Researcher: The target is a nucleotidyltransferase from Rathayibacter iranicus, possibly just one domain of it, and the binder is a helical minibinder of 73 residues.

Target sequence: MLDRLLRAARLRPSIALEYLADDIRRLAHDHGLTDVRVFGSSARGTDDERSDVDLLVVAEPAVDFLRLAAFRARAEEILGFPVDVVVDVDGNDTVSGIRREAIPL

Starting binder: SLARFIEAMRAFARDPDPENVEERARYYQEEMYRILYEEGDRLTEAQRRELKAAFRRVRRAFDDYADELLRAQ

Predicted structure:
């Protein structure tokens, strides 16, 4: 039943992401962000109610930190978990591990 | 060390310098993920959680800074 699914989404960010992916992609687009991917515990399936949602995004045409902060805050309201957003910038070796792990939202 | 990095993040979050809050928050984010991906196998679950929790406070400080810029015309 739907209410069991809603309760499960409160226990794990990965479940919330499954049901709200379209809303998050649309929100990202509205903030100049594309190619939304998930990494970290949600991508590995090891997430729990204490986990963050970890998102990797591409900023177009360039990083706008104010829009990024607004996206992150709104995504937290929608998903009900803390959200961290990493911008995938070409040539930034720091994100190479994230890039390899990340899966499409 | 991990403990010193965590304390640096906590200290920053308590009293961020408005002249460099964006740069410092970006540094802390990048360094945290470097640690998690390059050294993560050597961290306990508790250490991973403590690291992420300290960074959440940095992120909050950055979000507060961003909010102030938006309100400042």
């Amino acid at each position: 039943m739907l209410d069991r699914l809603l309760r499960a989404a409160r226990l794990r960010p990965s479940i919330a992401l499954e049901y709200l992916a379209d809303d998050i992609r649309r929100l990202a687009h509205d903030h100049g962000l594309t190619d939304v991917r998930v990494f970290g515990s949600s991508a590995r399936g090891t997430d729990d109610e204490r986990s963050d949602v970890d998102l990797l995004v591409v900023a177009e045409p360039a990083v706008d930190f104010l829009r990024l902060a607004a996206f992150r805050a709104r995504a937290e309201e929608i998903l009900g978990f803390p959200v961290d957003v990493v911008v995938d910038v070409d040539g930034n070796d720091t994100v190479s591990g994230i890039r390899r792990e990340a899966i499409p939202l | 060390s991990l403990a010193r990095f965590i304390e640096a993040m906590r200290a920053f979050a308590r009293d961020p310098d408005p002249e460099n809050v964006e740069e410092r928050a970006r540094y802390y984010q990048e360094e945290m993920y470097r640690i998690l991906y390059e050294e993560g196998d050597r961290l306990t679950e508790a250490q991973r959680r403590e690291l992420k929790a300290a960074f959440r406070r940095v992120r909050r400080a950055f979000d507060d800074y961003a909010d102030e810029l938006l309100r400042a015309q």

What does the site look like?

Modeller: The binder's second and third helices lie across target strands bearing Asp54, Asp84 and Val86. Around them are a loop with Asp52, a helix with Phe65, Leu66 and Arg72, and a stretch from Asn92 to Glu101. All the structures and binding effects we discuss are computed, not measured.

Researcher: Would you expect R26V/R59D to help this binder engage the target?

Modeller: No, it is predicted to hinder engagement. Binder Val26 rests against target Phe65, which Arg26 only grazes. But binder Arg59 forms salt bridges with target Asp52 and Asp84, and Asp59 trades those for one with target Arg72 while putting negative charge beside Asp84. That reversal may be the cost, though the substitutions aren't separated.

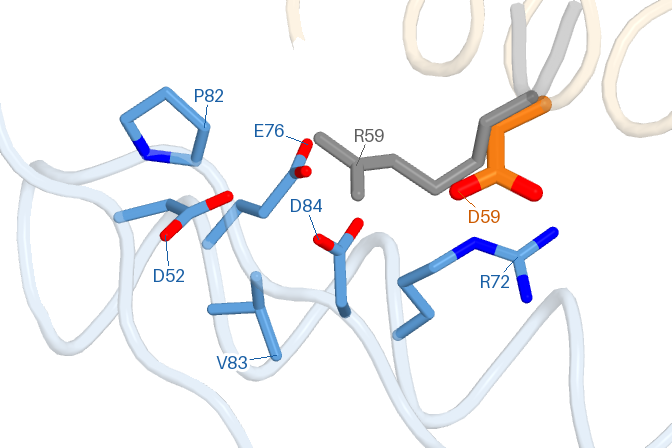
R59D near target Asp52, Arg72 and Asp84, with the old side chain gray, the new one orange and target residues blue. Each close-up shows one of several predicted models, with close polar atoms joined by dashes; the text counts only contacts that most of the models share.

Researcher: After Y37R, how well does this binder bind?

Modeller: Far less well, by prediction, with no reliable placement on the target. Binder Tyr37, on the second helix, lies against target Gly97 and Ile98 and hydrogen-bonds to Glu101. Arginine could in principle pair with that glutamate, but charge seems a poor replacement for the ring and its hydroxyl.

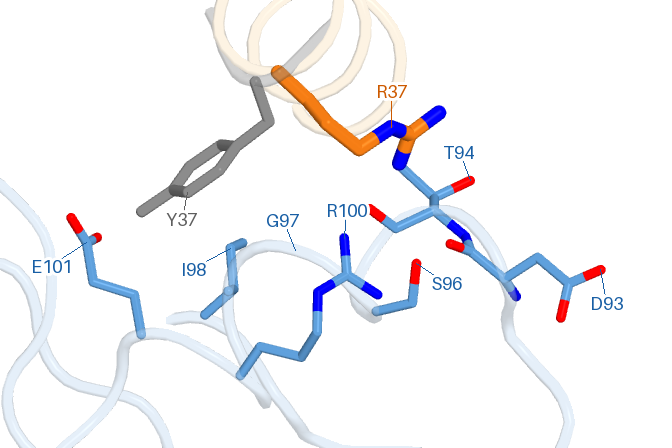
Y37R laid onto the earlier design's pose, near target Gly97, Ile98 and Glu101.

Researcher: How does Y37H/R59L change affinity for the target?

Modeller: It probably lowers it sharply, and the modelled pose is uncertain. Histidine is shorter than the binder's Tyr37, and leucine cannot make Arg59's salt bridges to target Asp52 and Asp84. Either could be responsible.

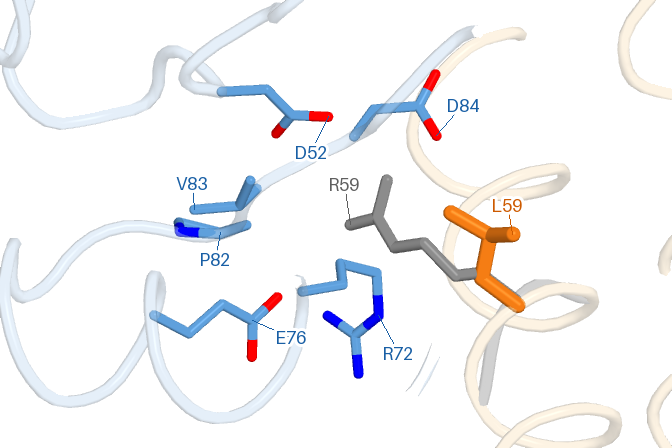
R59L laid onto the earlier design's pose, near target Asp52, Arg72 and Asp84.

Researcher: Would the E30L variant be a stronger or a weaker candidate?

Modeller: Stronger, the prediction suggests. Binder Glu30, on the second helix, hydrogen-bonds to target Asn92 and touches Thr94. Leu30 contacts target Val95 instead, and binder Phe55 comes against target Asp84. I infer that covering this loop with a nonpolar side chain is worth more than the hydrogen bond. E30L enters the working design.

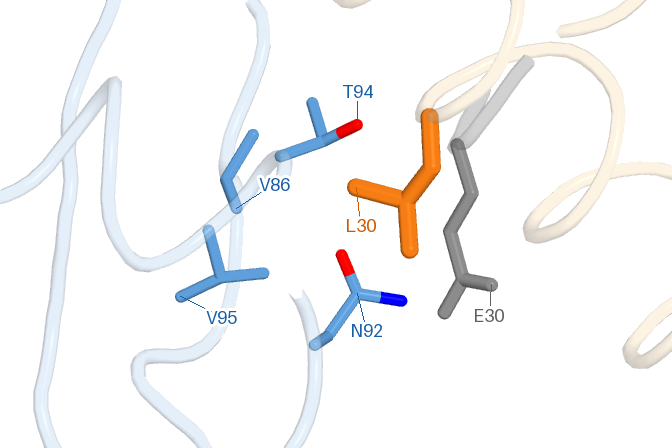
E30L near target Asn92, Thr94 and Val95.

Researcher: Imagine a version that differs from the working design only by E22R/Q29E. How would its affinity compare?

Modeller: Much lower in the model, which finds no convincing complex. Binder Glu22 leans on target Phe65, while Gln29 hydrogen-bonds to target Asp84 and the backbone of Val85. Glutamate at 29 would lose the amide's donor group and face an acid, a plausible penalty, although E22R may contribute.

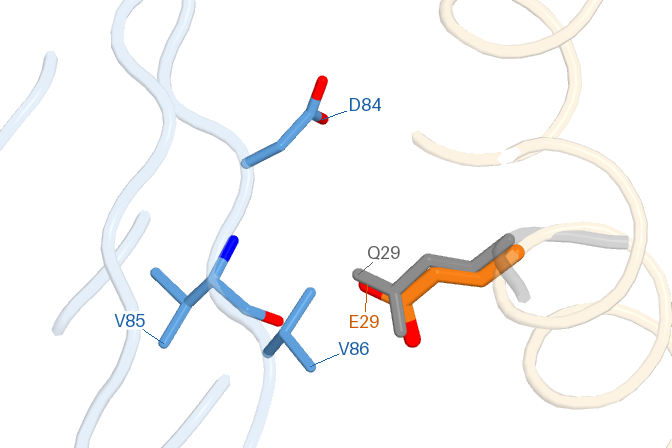
Q29E near target Asp84, Val85 and Val86.

Researcher: Quick check on A66Q: gain, loss, or wash?

Modeller: A large predicted loss. Binder Ala66, on the third helix, only brushes target Phe65, Leu66 and Ala69. With glutamine this candidate has no dependable pose, and those faint contacts don't explain why.

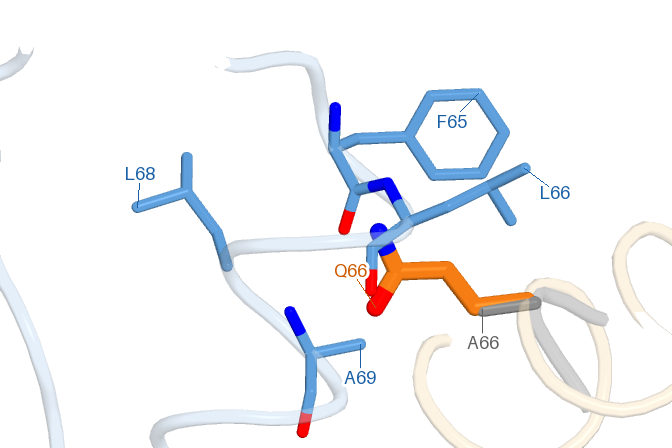
A66Q laid onto the earlier design's pose, near target Phe65, Leu66 and Ala69.

Researcher: Would you expect Q29M/F62G to help engagement?

Modeller: No, it should hinder it badly, and the binder can't be placed with confidence. Methionine cannot reproduce binder Gln29's hydrogen bonds to the target strand. Glycine removes the binder's Phe62 ring from target Phe65 and tends to destabilize helices. Both could matter.

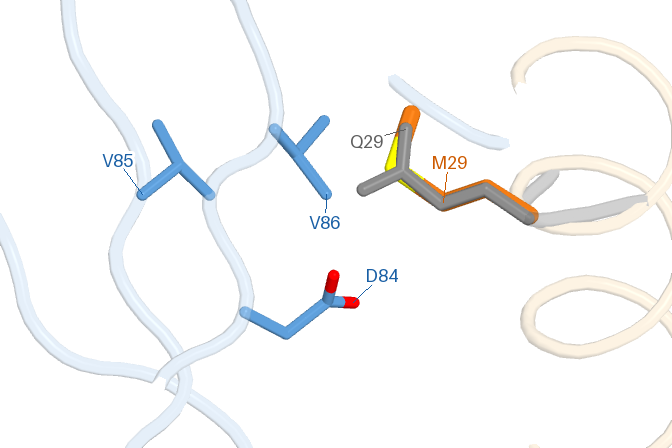
Q29M laid onto the earlier design's pose, near target Asp84, Val85 and Val86.

Researcher: With Y65F/A66S, how well does it bind?

Modeller: Less well, according to the prediction. Binder Tyr65 sits against the target's Phe65, whereas phenylalanine in its place keeps no steady contact. Binder Ser66 is as marginal as alanine, and binder Phe55 leaves target Asp84. The lost packing may account for it, but I can't assign it to one substitution.

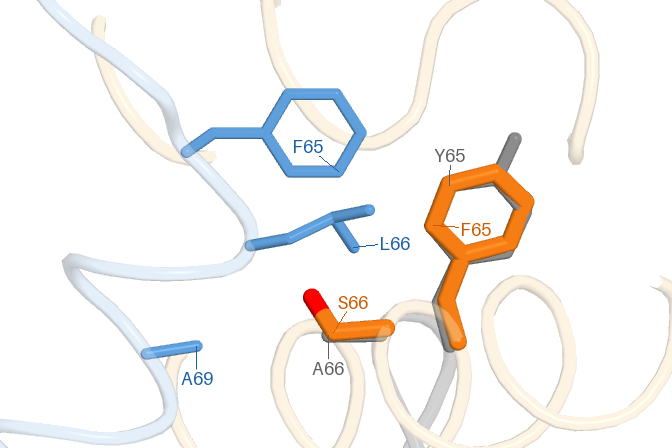
Y65F/A66S near target Phe65, Leu66 and Ala69.

Researcher: What does A25F/D63S do to affinity?

Modeller: It raises the computed affinity. Binder position 25 makes no steady target contact as either alanine or phenylalanine. On the third helix, binder Asp63's salt bridge with target Arg72 becomes a hydrogen bond from Ser63. A neutral partner appears acceptable there, but the contacts don't explain the gain or say which substitution supplies it. Both join the working design.

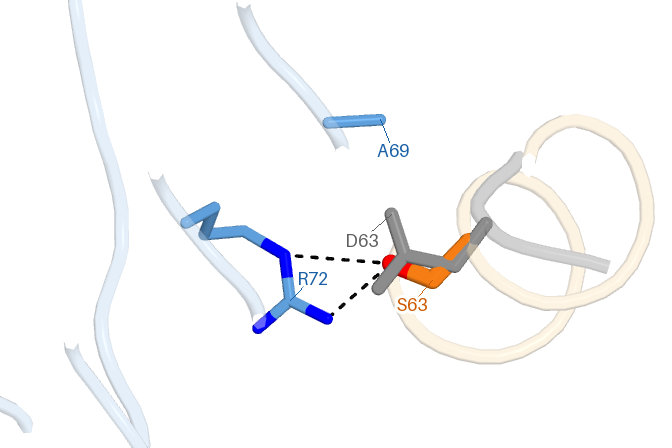
D63S near target Ala69 and Arg72.

Researcher: Does R34Q make a stronger or a weaker candidate?

Modeller: Neither; it is predicted to be about equivalent. Binder residue 34 just skims target Thr94 as arginine or glutamine, so its charge seems to matter little. Binder Leu30 shifts from target Val95 to Thr94, and binder Arg56 loses a hydrogen bond to the target's Arg50 backbone. The working design keeps Arg34.

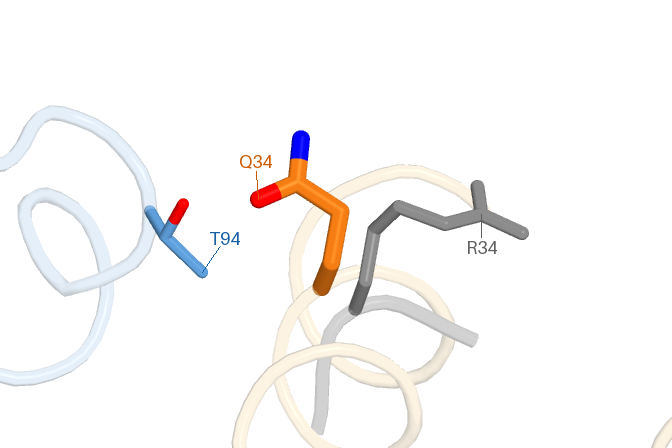
R34Q near target Thr94.

Researcher: Suppose the only difference is Y33E. How would affinity compare?

Modeller: The expected affinity is far lower, with no trustworthy pose. Binder Tyr33 lies against target Phe39, Val86 and Ile98 and hydrogen-bonds to Asp84. Glutamate would strip the ring from that hydrophobic patch and bring negative charge toward an acid, so it likely mismatches on both fronts.

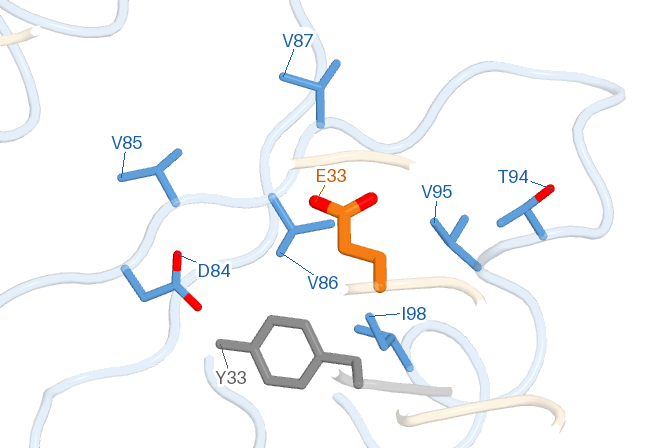
Y33E near target Asp84, Val86 and Ile98.

Researcher: And Y37L/R56L: gain, loss, or wash?

Modeller: A predicted loss. Binder Leu37 touches target Gly97 but lacks the tyrosine's contact with Ile98 and hydrogen bond to Glu101. Binder Leu56 hardly reaches target Asp52, giving up Arg56's salt bridge there and its bond to the Arg50 backbone. Binder Tyr33 gains contact with target Asp54, apparently too little to offset the missing polar interactions.

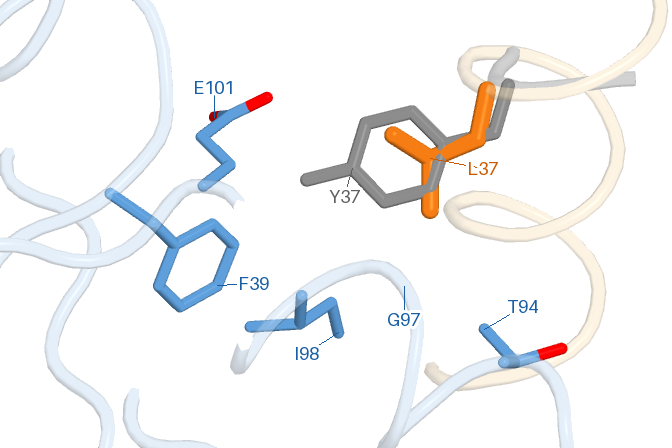
Y37L near target Gly97, Ile98 and Glu101.

Researcher: Should R34Q/A66R help the binder engage?

Modeller: No, it is predicted to hinder it severely, leaving the pose unresolved. Since R34Q alone makes little difference, suspicion falls on A66R. It replaces a small binder residue near target Phe65, Leu66 and Ala69 with a long cation, which might sit badly so close to target Arg72.

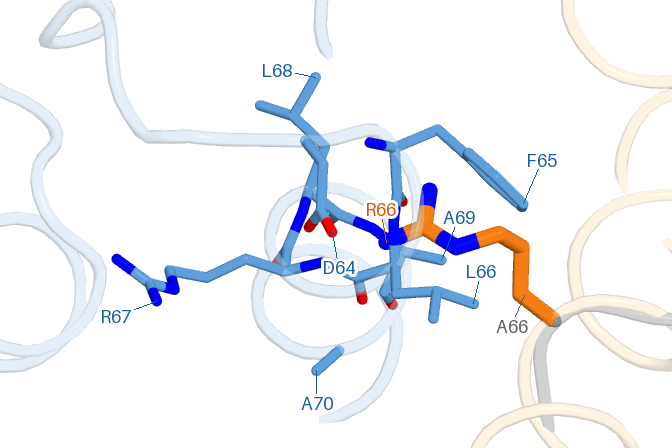
A66R laid onto the earlier design's pose, near target Phe65, Leu66 and Ala69.

Researcher: After Y37W/S63Y, how well does it bind?

Modeller: Probably less well in the model. Binder Trp37 meets target Gly97 but loses Ile98 and the hydrogen bond to Glu101, suggesting that an aromatic ring isn't enough. Binder Tyr63 lies against target Ala69 and Arg72 without serine's hydrogen bond, and binder Arg59 no longer rests on Arg72. The blame could be shared.

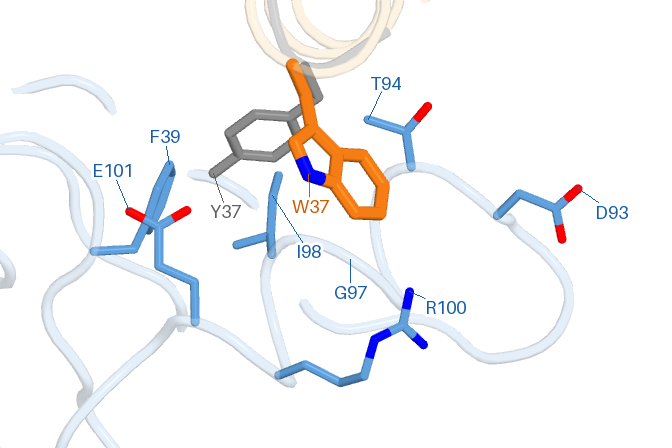
Y37W near target Gly97, Ile98 and Glu101.

Researcher: How does F55N/S63E change affinity?

Modeller: It is expected to lower it greatly, and no credible pose emerges. Asparagine removes the binder's Phe55 ring from target Asp84. Glutamate replaces binder Ser63 and could in principle pair with target Arg72, as aspartate does in the starting design. That makes the lost ring a reasonable suspect, though it isn't isolated.

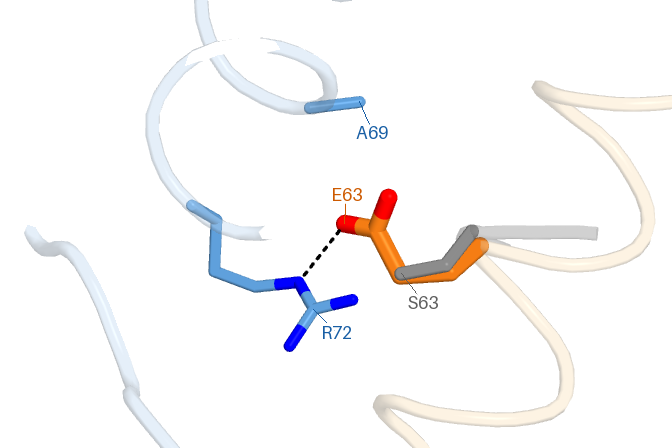
S63E near target Ala69 and Arg72.

Researcher: Is the R59Y candidate stronger or weaker?

Modeller: Much weaker, on the computed evidence. Binder Tyr59 still lies against target Arg72 and Asp84, and hydrogen-bonds to the Val85 backbone, but the salt bridges to Asp52 and Asp84 vanish. Binder Arg56 and Leu69 lose contacts too. With this substitution standing alone, I infer that the acidic patch wants a positive charge, which also fits the aspartate and leucine candidates.

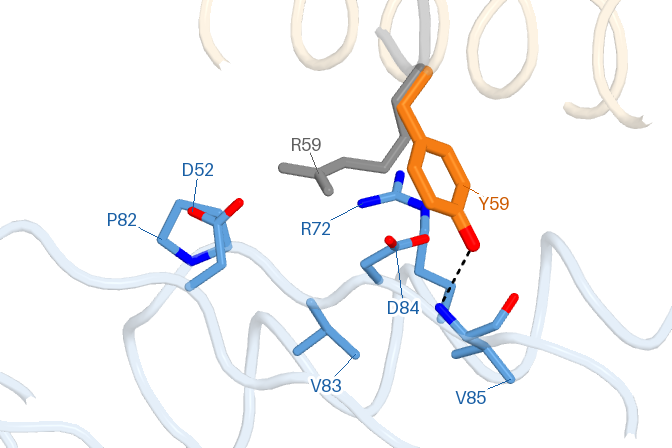
R59Y near target Asp52, Arg72, Asp84 and Val85.

Researcher: Picture the working design with only F62L. How would its affinity compare?

Modeller: Roughly unchanged, by prediction. Binder Leu62 nestles against target Phe65 as the phenylalanine does, although binder Leu69 loses touch with that ring. This contact apparently doesn't require an aromatic partner. The working design retains Phe62.

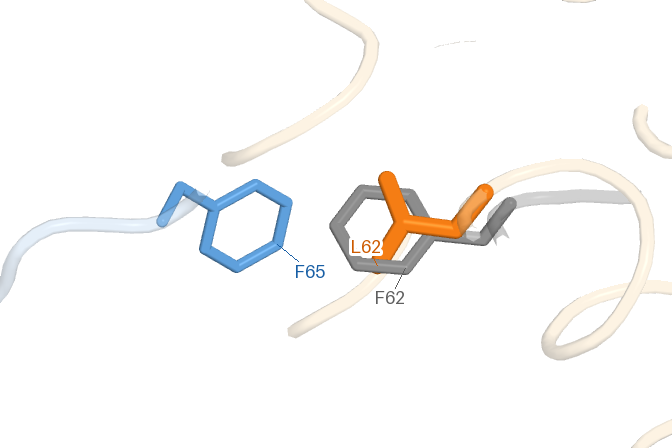
F62L near target Phe65.

Researcher: Gain, loss, or wash for F62M/S63Y?

Modeller: A large modelled loss. Binder Met62 keeps the contact with target Phe65, but Tyr63 has no steady partner, so the hydrogen bond to target Arg72 goes. Binder Arg59 also loses its salt bridge to target Asp84. Those losses may outweigh new contacts from binder Tyr37 to target Glu101 and binder Ala66 to target Phe65, but neither substitution is tested alone.

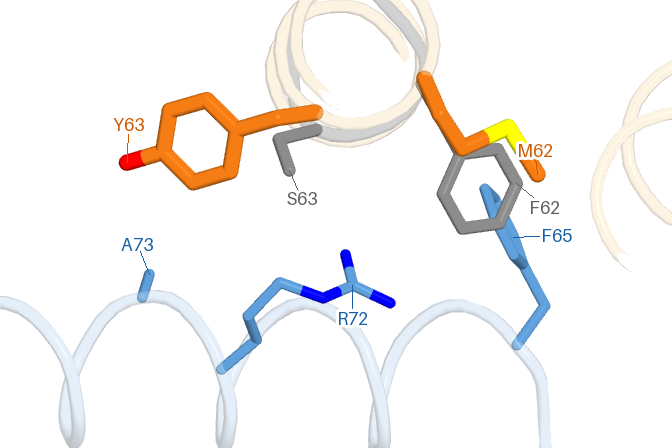
F62M/S63Y near target Phe65, Arg72 and Ala73.

Researcher: Would you expect F55Y/A66Q to help the binder engage the target?

Modeller: Yes, it is predicted to help. Binder Tyr55 keeps the ring against target Asp84 and adds a hydrogen bond to it. Binder Gln66 reaches further than alanine, touching target Ala69 and hydrogen-bonding to Arg72. The new bonds may compensate for binder Arg56 losing its links to target Asp52 and Arg50.

A66Q alone fares far worse in the earlier design lacking A25F/D63S, so its effect seems to depend on its surroundings, or F55Y outweighs it. Neither substitution can take sole credit, and both enter the working design.

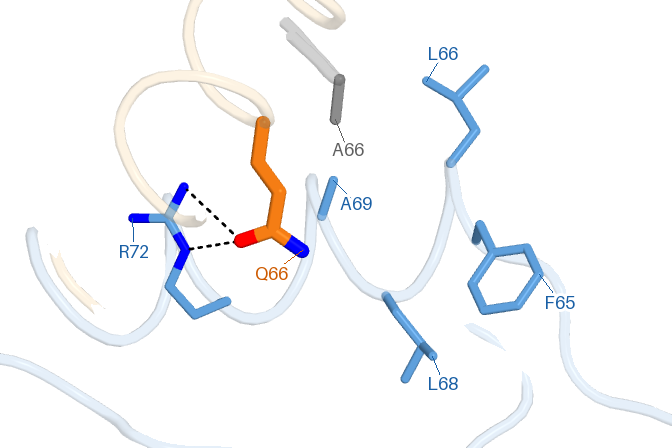
A66Q near target Leu66, Ala69 and Arg72.

Researcher: Which design comes out best overall?

Modeller: That one, carrying A25F/E30L/F55Y/D63S/A66Q. It is predicted to bind far better than the start, with a confidently modelled interface.

Final binder: SLARFIEAMRAFARDPDPENVEERFRYYQLEMYRILYEEGDRLTEAQRRELKAAYRRVRRAFSDYQDELLRAQ

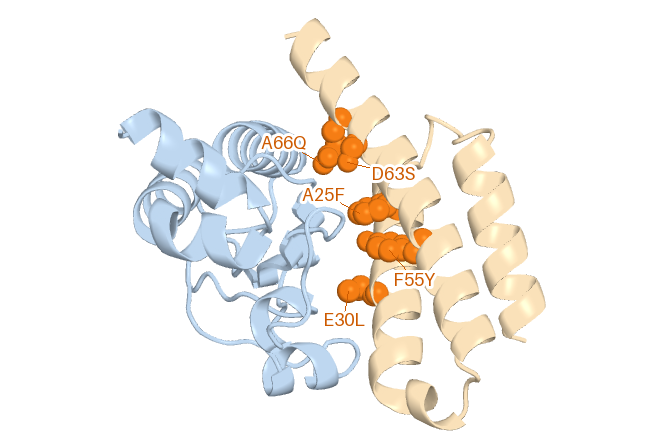
The whole final complex, with the target pale blue, the binder pale orange and side chains that differ from the start as orange spheres.

Researcher: So what does this target want from a binder?

Modeller: The predictions favor surrounding target Asp84 with hydrogen-bond donors, namely binder Gln29, Tyr33 and Tyr55, with Arg59 supplying positive charge toward Asp52. Tyrosine suits binder positions 33 and 37, apparently because its ring covers the surface around target Ile98 while its hydroxyl reaches Asp84 or Glu101. Leucine is favored over glutamate at binder position 30, beside target Thr94 and Val95.

Along the target's Phe65 helix, they favor hydrophobic contact, with phenylalanine or leucine at binder position 62. Binder Ser63 and Gln66 offer neutral hydrogen bonds to target Arg72, and binder Asp67 a salt bridge, though the support for Ser63 and Gln66 comes only from paired substitutions.

They disfavor acids facing target Asp84, removing the positive charge at binder position 59, and every replacement tried for Tyr37. Arginine at binder position 66 and tyrosine at 63 also look risky, though each appears only alongside another substitution.